The starting design is a 93-residue helical minibinder that rests its first two helices against DNA polymerase III subunit chi from Comamonadaceae. Every structure and outcome here is computed, and none has been confirmed by experiment.

Target sequence: MTRIEFHFNTHERLLHTCRLVRKARAQDLRIAVVGAPSTLKQLDAELWRFQDVSFVAHCTPQDSPDIQRASPVALGPDPNAWGIDDVLLNLGDEVPPGFERFARLIEIVASDDHGRAQARLRWKHYKSLGYELLQHDLSKAAET

Starting design: MSEKELILLWIGHAVDKSVRNAKSEEENDALMEHFGEAIGNALAELLSEEDLDRLEREEVAKYSDPKDREVVKRNFQTLRKQMKKYRELRAAQ

A model of the two together, with the target as the first chain:
């Protein structure tokens, strides 16, 4: 049964997403990221700029089929497009279709009023379906 | 796909990401240098100068804007520098 985590009070939401991707990749997990097209375009650029000790290999649906097959990280509207089932990161407002096929779903909550309200609706939805939900308040984690 | 074919695929991909995303020449050079370090052993061991020449021609042909073509050529100069660096490191062992 999918393990669902909500990360809220992020100071830099896309940077936090990059760090989650790196952490999961260090464990050899494959990641799908869903969200609005403009948000994913920004994340695409941030993953390229995320200058740690490694290149974060990732794709979008606009990349060649060879790149998409070779990429352990995929950004796009359909979480099921790449056969990834390890980790799903949600940067969008809607319940990701097919999330139940993933071992983990991480909800990365926008810190504005709209984002919090939409996340609350998704929280209630997952809870009504009987999922175990974990909360991560990043206001304190970001300081340490 | 062979290891060599995979490395050539990732070089093309990184060059494209660089063209699309770098904010300055200085940022572009730093990111391509970092990428070149990440694949430095593959550059030295799996690829030839001719492989890079062919891939550069293919990548330049993808862009119609002369400024983008210049960035691609600059990226391949950085990769050739890294190939030379890692070949020299190998020879010194």
């Amino acid at each position: 049964m999918t393990r669902i985590e909500f990360h809220f009070n992020t100071h830099e939401r896309l940077l936090h997403t990059c760090r989650l991707v790196r952490k999961a990749r260090a464990q050899d997990l494959r990641i799908a990221v869903v969200g609005a097209p403009s948000t994913l375009k920004q994340l695409d650029a941030e993953l390229w700029r995320f200058q740690d000790v490694s290149f974060v290999a990732h794709c979008t649906p606009q990349d060649s089929p060879d790149i998409q097959r070779a990429s352990p990280v995929a950004l796009g509207p359909d979480p099921n497009a790449w056969g990834i089932d390890d980790v799903l990161l949600n940067l969008g407002d809607e319940v990701p279709p097919g999330f139940e096929r993933f071992a983990r779903l991480i909800e990365i909550v926008a810190s504005d009023d709209h984002g919090r309200a939409q996340a609350r609706l998704r929280w209630k939805h997952y809870k009504s379906l009987g999922y175990e939900l974990l909360q991560h308040d990043l206001s304190k984690a970001a300081e340490t | 796909m062979s290891e060599k074919e995979l490395i050539l695929l990732w070089i093309g991909h990184a060059v494209d990401k660089s063209v699309r995303n770098a904010k300055s020449e200085e940022e572009n050079d730093a990111l391509m240098e970092h990428f070149g370090e990440a694949i430095g052993n593959a550059l030295a061991e799996l690829l030839s100068e001719e492989d890079l020449d062919r891939l550069e021609r293919e990548e330049v042909a993808k862009y119609s804007d002369p400024k983008d073509r210049e960035v691609v050529k600059r990226n391949f100069q950085t990769l050739r520098k890294q190939m030379k660096k890692y070949r020299e490191l190998r020879a010194a062992q």

On binder helix 1, W10 nestles among target F55, A57, I67, A70 and S71, L9 lies against target D66 and I67, and H13 hydrogen-bonds to the backbone of target H58. Binder A14, K17, S18 and N21 gather around target W48. On helix 2, E27 forms a salt bridge with target R49, L31 touches target W48 and R49, and F35 meets target F55. Mutations always refer to the binder.

Q: I only have budget for designs predicted to improve binding. Does K17Y/Y86H qualify?

A: It qualifies; predicted binding goes up sharply. Binder position 17 gives up a salt bridge with target D44 but stays against target W48, where an aromatic ring may pack better than a flexible lysine. Position 86, on helix 4, makes no lasting target contact before or after. The tyrosine is thus the likelier cause, though neither mutation is tested alone. Both carry forward.

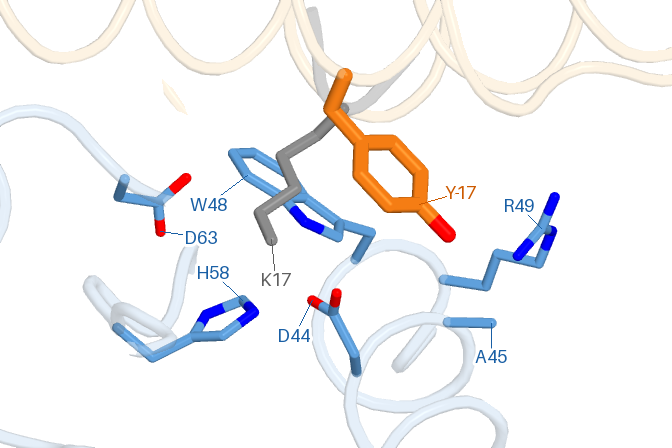
K17Y near target D44 and W48, with the old side chain gray, the new one orange and target residues blue. These views use one predicted model apiece and draw its polar contacts as dashes; the text counts only contacts that most of the models share.

Q: How would you describe the impact of W10L/L31D on binding?

A: Strongly negative, by prediction. The binder no longer has a reliable placement, so its new contacts are unknown. Leucine may underfill the tryptophan's site, while aspartate replaces a nonpolar contact with target R49 with a short, charged group. Either could be responsible.

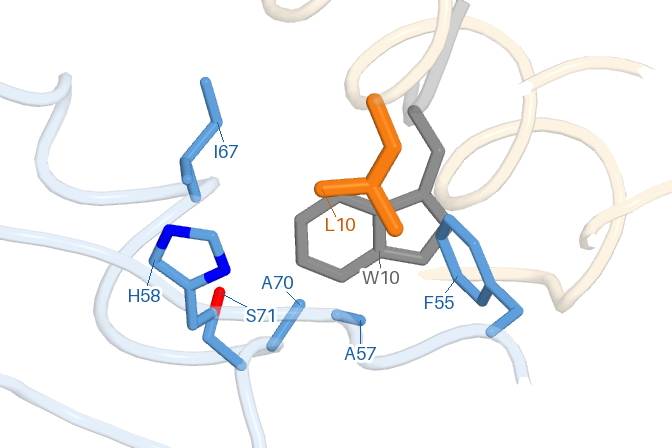
W10L near target F55, A57, I67 and A70.

Q: Would N21D/F35M bind the target any differently from the best design so far?

A: Yes, it is expected to bind more weakly. Binder N21 only grazes target K41, whereas D21 forms a salt bridge with it. Binder M35 keeps the phenylalanine's contact with target F55 but loses target W48, and binder L31 switches from target R49 to W48. Lost aromatic packing may outweigh the new charge pair.

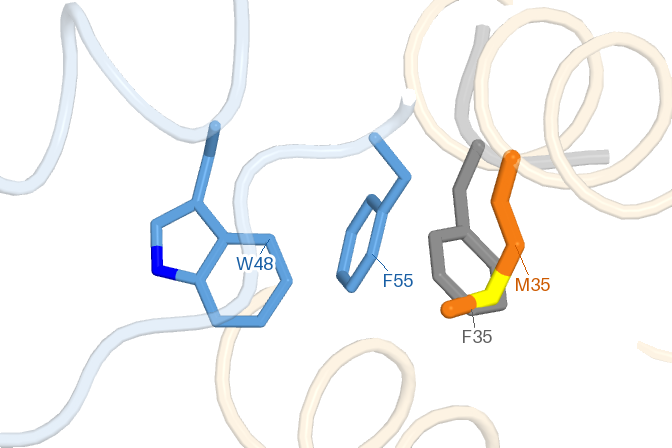
F35M beside target W48 and F55.

Q: Is H13N likely to strengthen binding?

A: No, it is predicted to weaken it. Asparagine still touches target W48 and I67, but the hydrogen bond to the target H58 backbone disappears, and binder L31 leaves target R49. The smaller amide may lack histidine's reach to a polar partner.

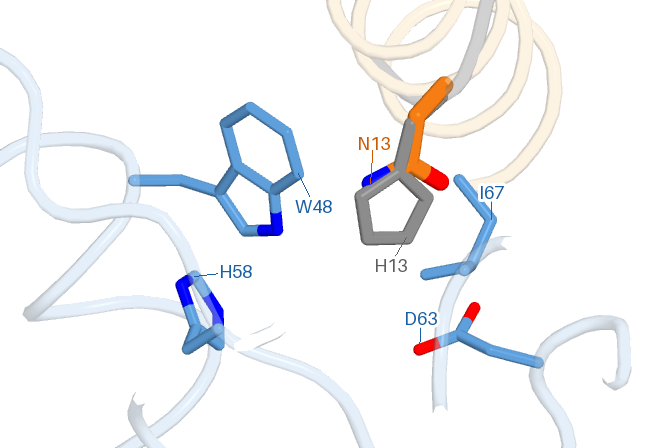
H13N among target W48, H58, D63 and I67.

Q: Does L31S reduce the binder's affinity for the target?

A: Yes, modelled affinity decreases. Leucine leans on target R49, whereas serine finds no stable contact, and the salt bridge from binder E27 to that arginine also goes. A longer side chain may help hold the arginine in place.

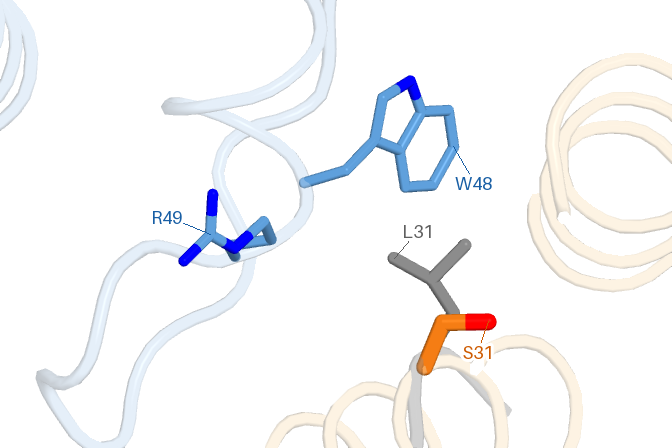
L31S beside target W48 and R49.

Q: True or false: Y17M would outperform the best design so far in binding the target.

A: False, it is predicted to underperform by a wide margin. Methionine keeps the contact with target W48 and adds target H58, while binder A38 loses target F55. A flexible chain seems a poor substitute for tyrosine's flat ring, even when it reaches another neighbour.

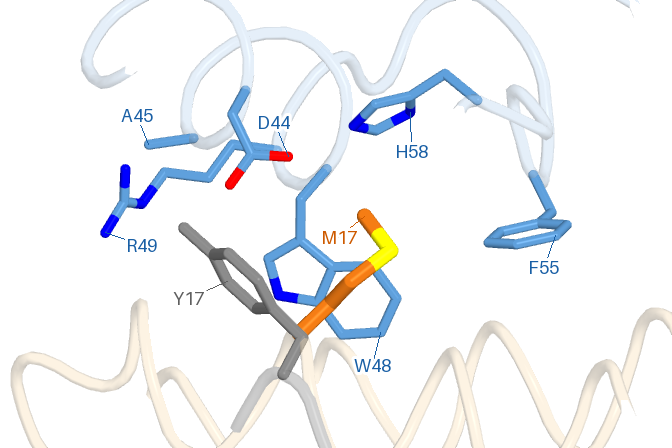
Y17M near target W48, F55 and H58.

Q: My budget covers only predicted gains in binding. Does A38W qualify?

A: It doesn't; computed binding is about flat. On helix 2, tryptophan extends alanine's contact with target F55 to target A57. Binder H34 gains target F55 as binder W10 loses it, binder H13 trades its backbone hydrogen bond for packing against target D63, and binder L31 moves from target R49 to W48. Gains and losses appear to cancel, and alanine stays.

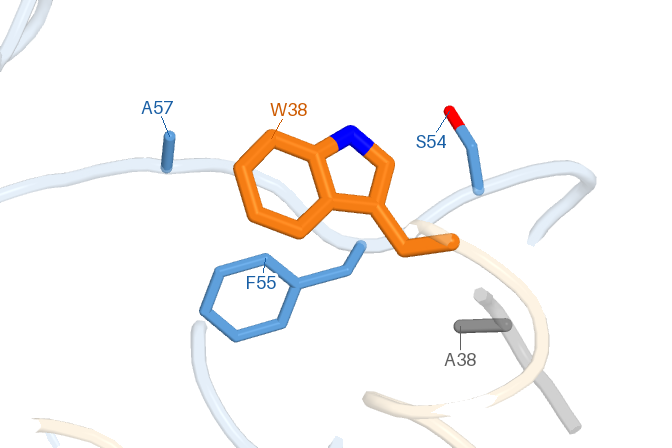
A38W beside target S54, F55 and A57.

Q: How would you describe the impact of L31Q on binding?

A: Negligible, according to the prediction. Glutamine only brushes target R49, yet the salt bridge from binder E27 survives. Set beside the serine result, this suggests that length matters more here than strictly nonpolar character. Leucine is retained.

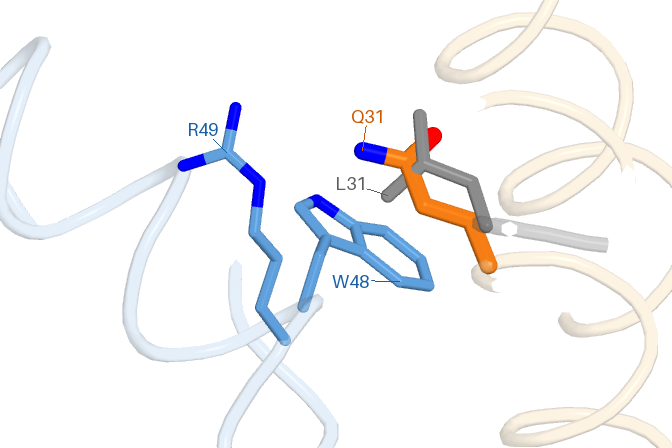
L31Q beside target W48 and R49.

Q: Would S18I/A38K bind any differently from the best design so far?

A: Yes, far more weakly in the model. Binder position 18 has no persistent target contact either way. Binder K38 reaches beyond target F55 to V53 and S54, hydrogen-bonding to the V53 backbone. However, binder W10 trades target I67 and A70 for H58, and binder H13 loses its backbone hydrogen bond. The lysine may unsettle helix 1, though the isoleucine could contribute.

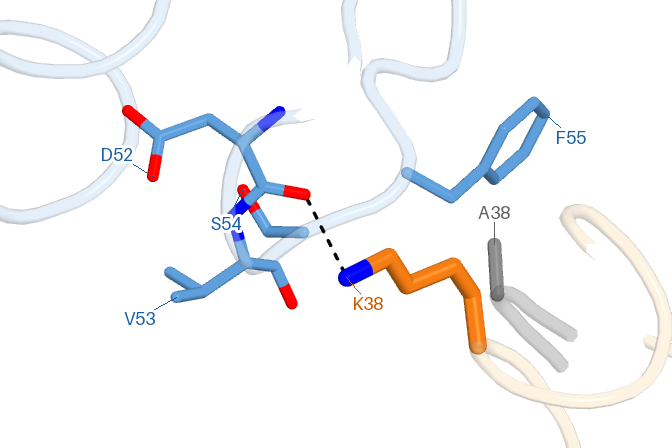
A38K alongside target V53, S54 and F55.

Q: Is W10S likely to strengthen binding?

A: No, predicted binding is much weaker, and no dependable bound arrangement emerges. A small, polar serine presumably cannot cover the largely nonpolar patch around target F55, A57 and A70 that tryptophan occupies.

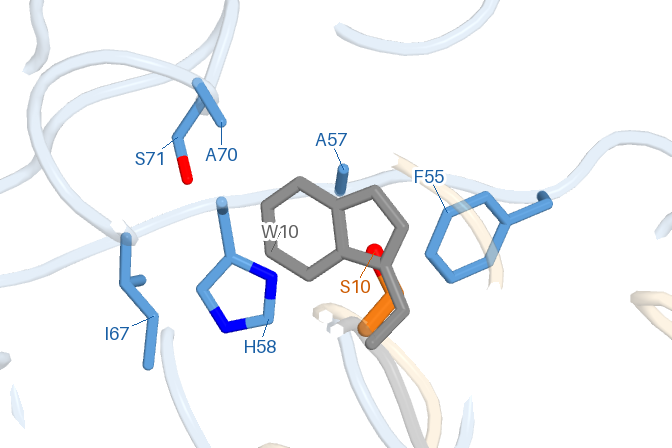
W10S near target F55, A57, I67 and A70.

Q: Does W10H reduce the binder's affinity for the target?

A: No, modelled affinity increases. Histidine keeps target F55, A57 and A70 while releasing I67 and S71. Binder H13 now hydrogen-bonds to target D63 instead of the H58 backbone, and binder I39 reaches target F55. A compact ring may cover the heart of the patch while letting its neighbours settle. W10H joins K17Y/Y86H in the best design so far.

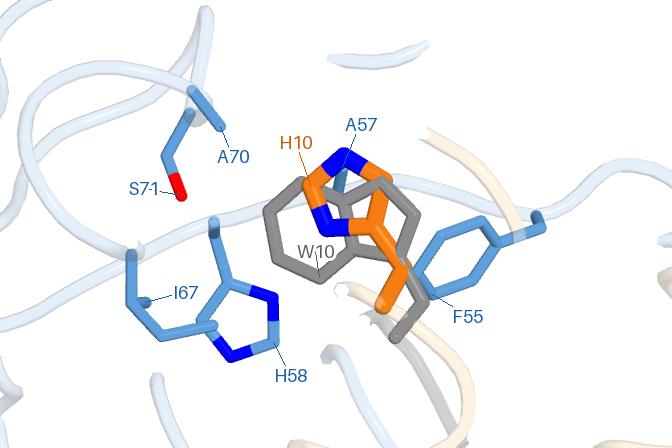
W10H near target F55, A57, I67 and A70.

Q: True or false: A14L would outperform the best design so far.

A: False, it is expected to bind far less well. Both side chains touch target W48, and binder H34 loses its contact with target R49. The contacts hardly explain so large a drop; perhaps leucine crowds a spot that suits a methyl group.

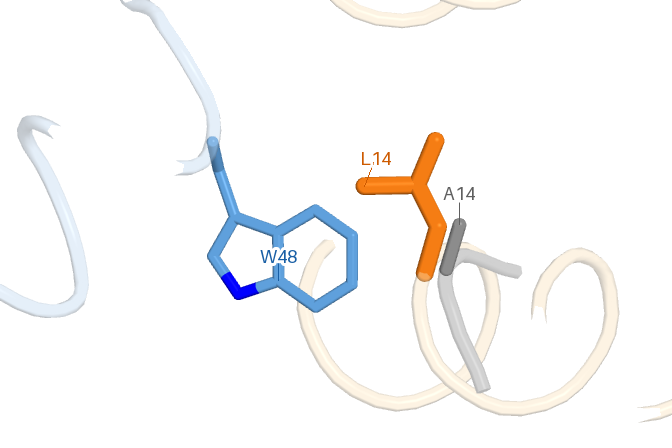
A14L next to target W48.

Q: I can only afford designs expected to bind better. Does H13N/H34Q qualify?

A: It doesn't; predicted binding falls steeply, leaving the binder's placement uncertain. Beforehand, binder H13 hydrogen-bonds to target D63, while binder H34 lies against target R49 and Q51 and hydrogen-bonds to the F50 backbone. Amides may not reproduce the rings' geometry. H13N hurt an earlier design by itself, but the share due to H34Q is unknown.

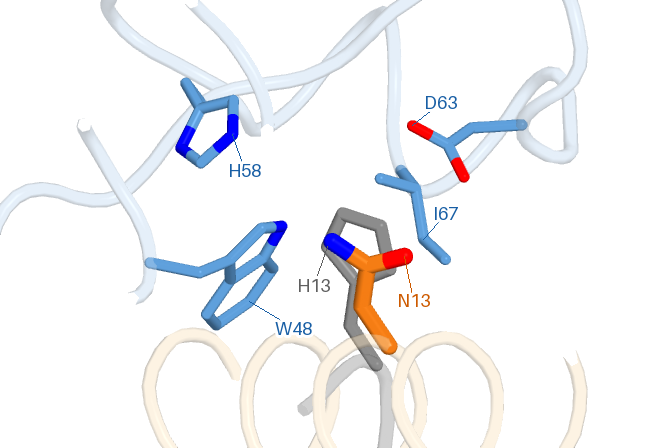
H13N among target W48, H58, D63 and I67.

Q: How would you describe the impact of H10F/H13R on binding?

A: Very negative, as computed, with no trustworthy complex to inspect. Phenylalanine keeps a ring at binder position 10 but removes its polar nitrogens. Arginine could in principle pair with target D63, yet may be too long for the space by target W48 and I67. The two effects cannot be separated.

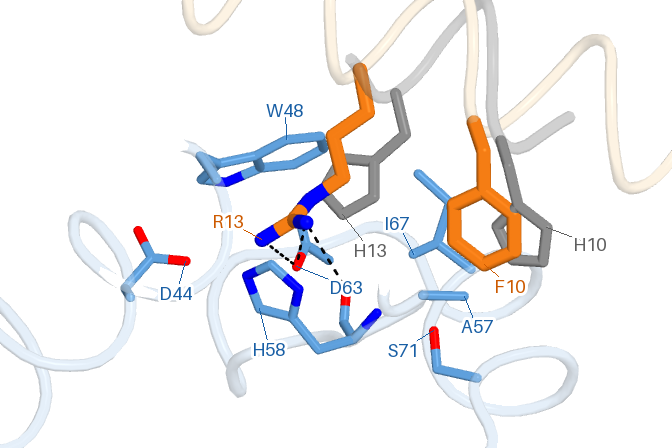
H10F/H13R near target W48, A57, D63 and I67.

Q: Would Y17I leave the binder holding the target any differently?

A: Yes, much more weakly, by prediction. Isoleucine touches target F55 and H58 as well as W48, and the binder shifts. Binder R20 pairs with target D44, binder S18 meets target W48, and binder H13 regains its bond to the target H58 backbone. But H13 leaves target W48, and binder H10 loses target F55 and A57. Replacing the ring with a branched side chain seems to pull helix 1 out of its better fit.

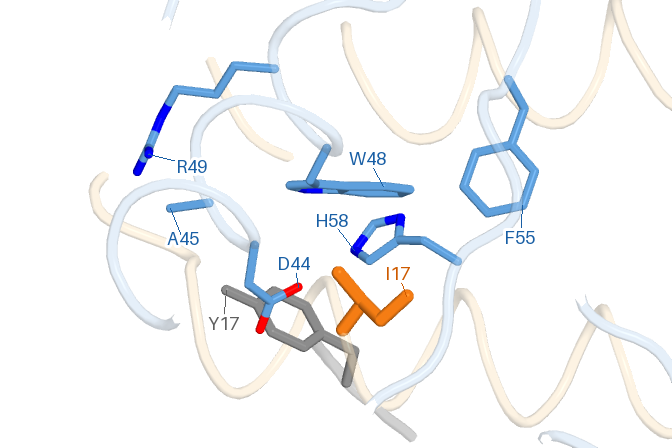
Y17I near target D44, W48, F55 and H58.

Q: Is A38H/R87K likely to strengthen binding?

A: No, it is predicted to weaken it greatly, and the docking becomes unclear. Binder R87, on helix 4, has no regular target contact, so suspicion falls on position 38, though without proof. Since tryptophan was tolerated there earlier, polarity beside target F55 is a more plausible problem than size alone.

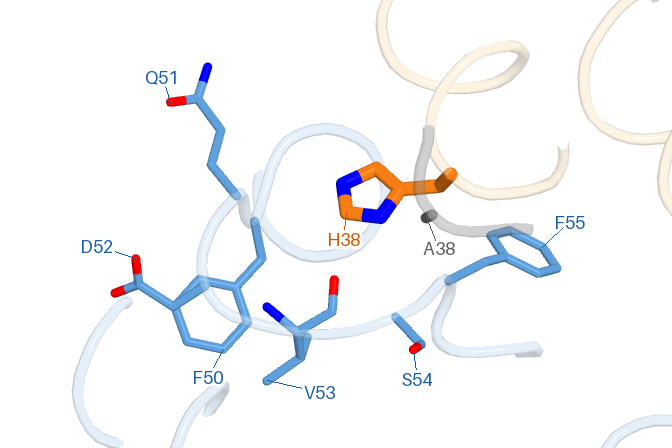
A38H alongside target V53, S54 and F55.

Q: Does L9K/L31K reduce the binder's affinity for the target?

A: Yes, computed affinity drops a long way, and no convincing binding mode remains. Binder K9 might pair with target D66 but could sacrifice leucine's nonpolar packing against target I67. Binder K31 would put a positive charge beside target R49. Either or both may do the damage.

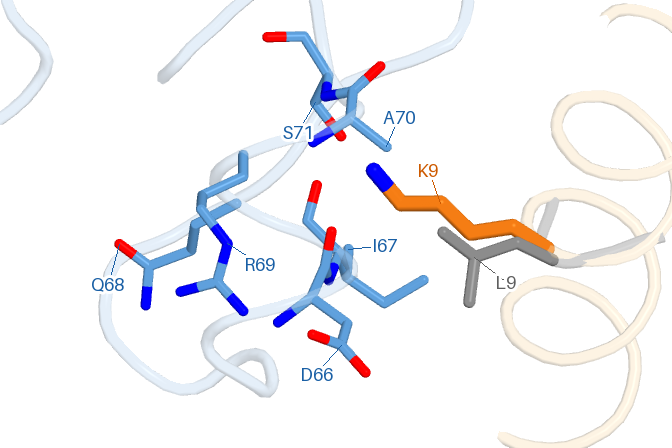
L9K, laid onto the earlier design's pose, near target D66 and I67.

Q: True or false: H13Y/Y17R would outperform the best design so far.

A: False, it is predicted to bind far worse, and how it would sit is unresolved. The larger tyrosine may not preserve histidine's hydrogen bond to target D63, while arginine removes the aromatic ring at binder position 17. Both positions touch target W48, and each has already proved sensitive alone.

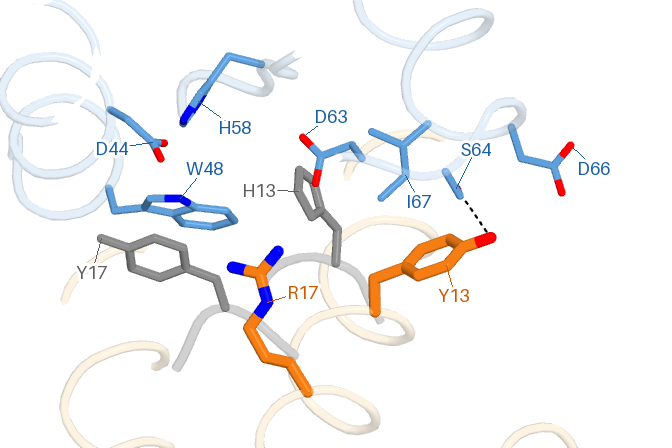
H13Y/Y17R near target D44, W48, D63 and I67.

Q: With a budget only for predicted improvements, does H10I/F35I qualify?

A: It doesn't; modelled binding goes down markedly. Binder I10 keeps target F55 but loses A57 and A70, while binder I35 still touches target W48 and F55. Binder H34 also loses target Q51, and binder I39 loses target F55. Branched side chains probably cover this surface less well than rings, though neither mutation is isolated.

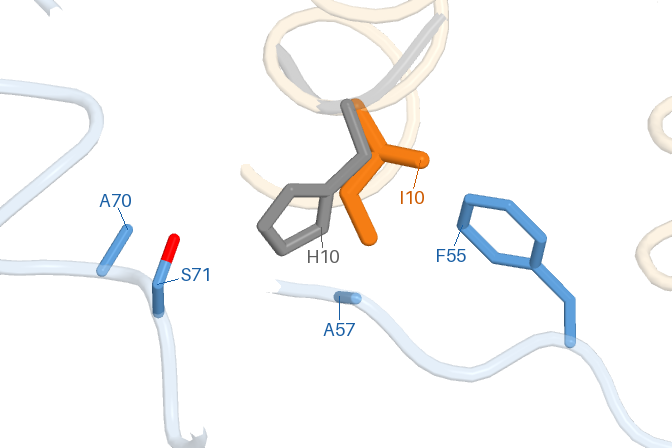
H10I near target F55, A57, A70 and S71.

The best design overall carries W10H/K17Y/Y86H. Its interface is modelled with confidence, and it is predicted to bind far better than the starting design.

Final design: MSEKELILLHIGHAVDYSVRNAKSEEENDALMEHFGEAIGNALAELLSEEDLDRLEREEVAKYSDPKDREVVKRNFQTLRKQMKKHRELRAAQ

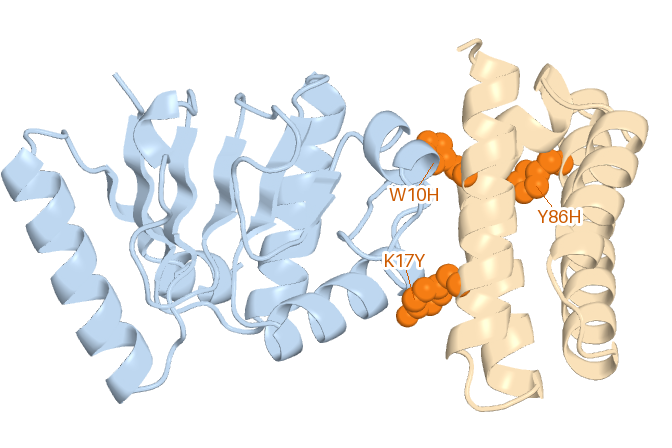
The final complex, with the target pale blue, the binder pale orange and the side chains of W10H/K17Y/Y86H as orange spheres.

Against this target, the predictions favor two helices fitted closely around target W48 and F55. On binder helix 1, that means tyrosine at 17 and a small alanine at 14 against target W48, histidine's compact ring at 10 over target F55, A57 and A70, and histidine at 13 to combine packing with a hydrogen bond to target D63. On helix 2, leucine or glutamine at 31 preserves the salt bridge from binder E27 to target R49, and alanine suffices at 38. Binder L9, H34 and F35 also look worth keeping, though the evidence comes only from paired mutations.

The predictions disfavor serine at binder positions 10 and 31, extra bulk at 14, and loss of the ring at 13 or 17. More tentatively, they argue against lysine at 9, 31 or 38 and histidine at 38. An added salt bridge or hydrogen bond is no assurance of better predicted binding when the packing around target W48 and F55 is disturbed.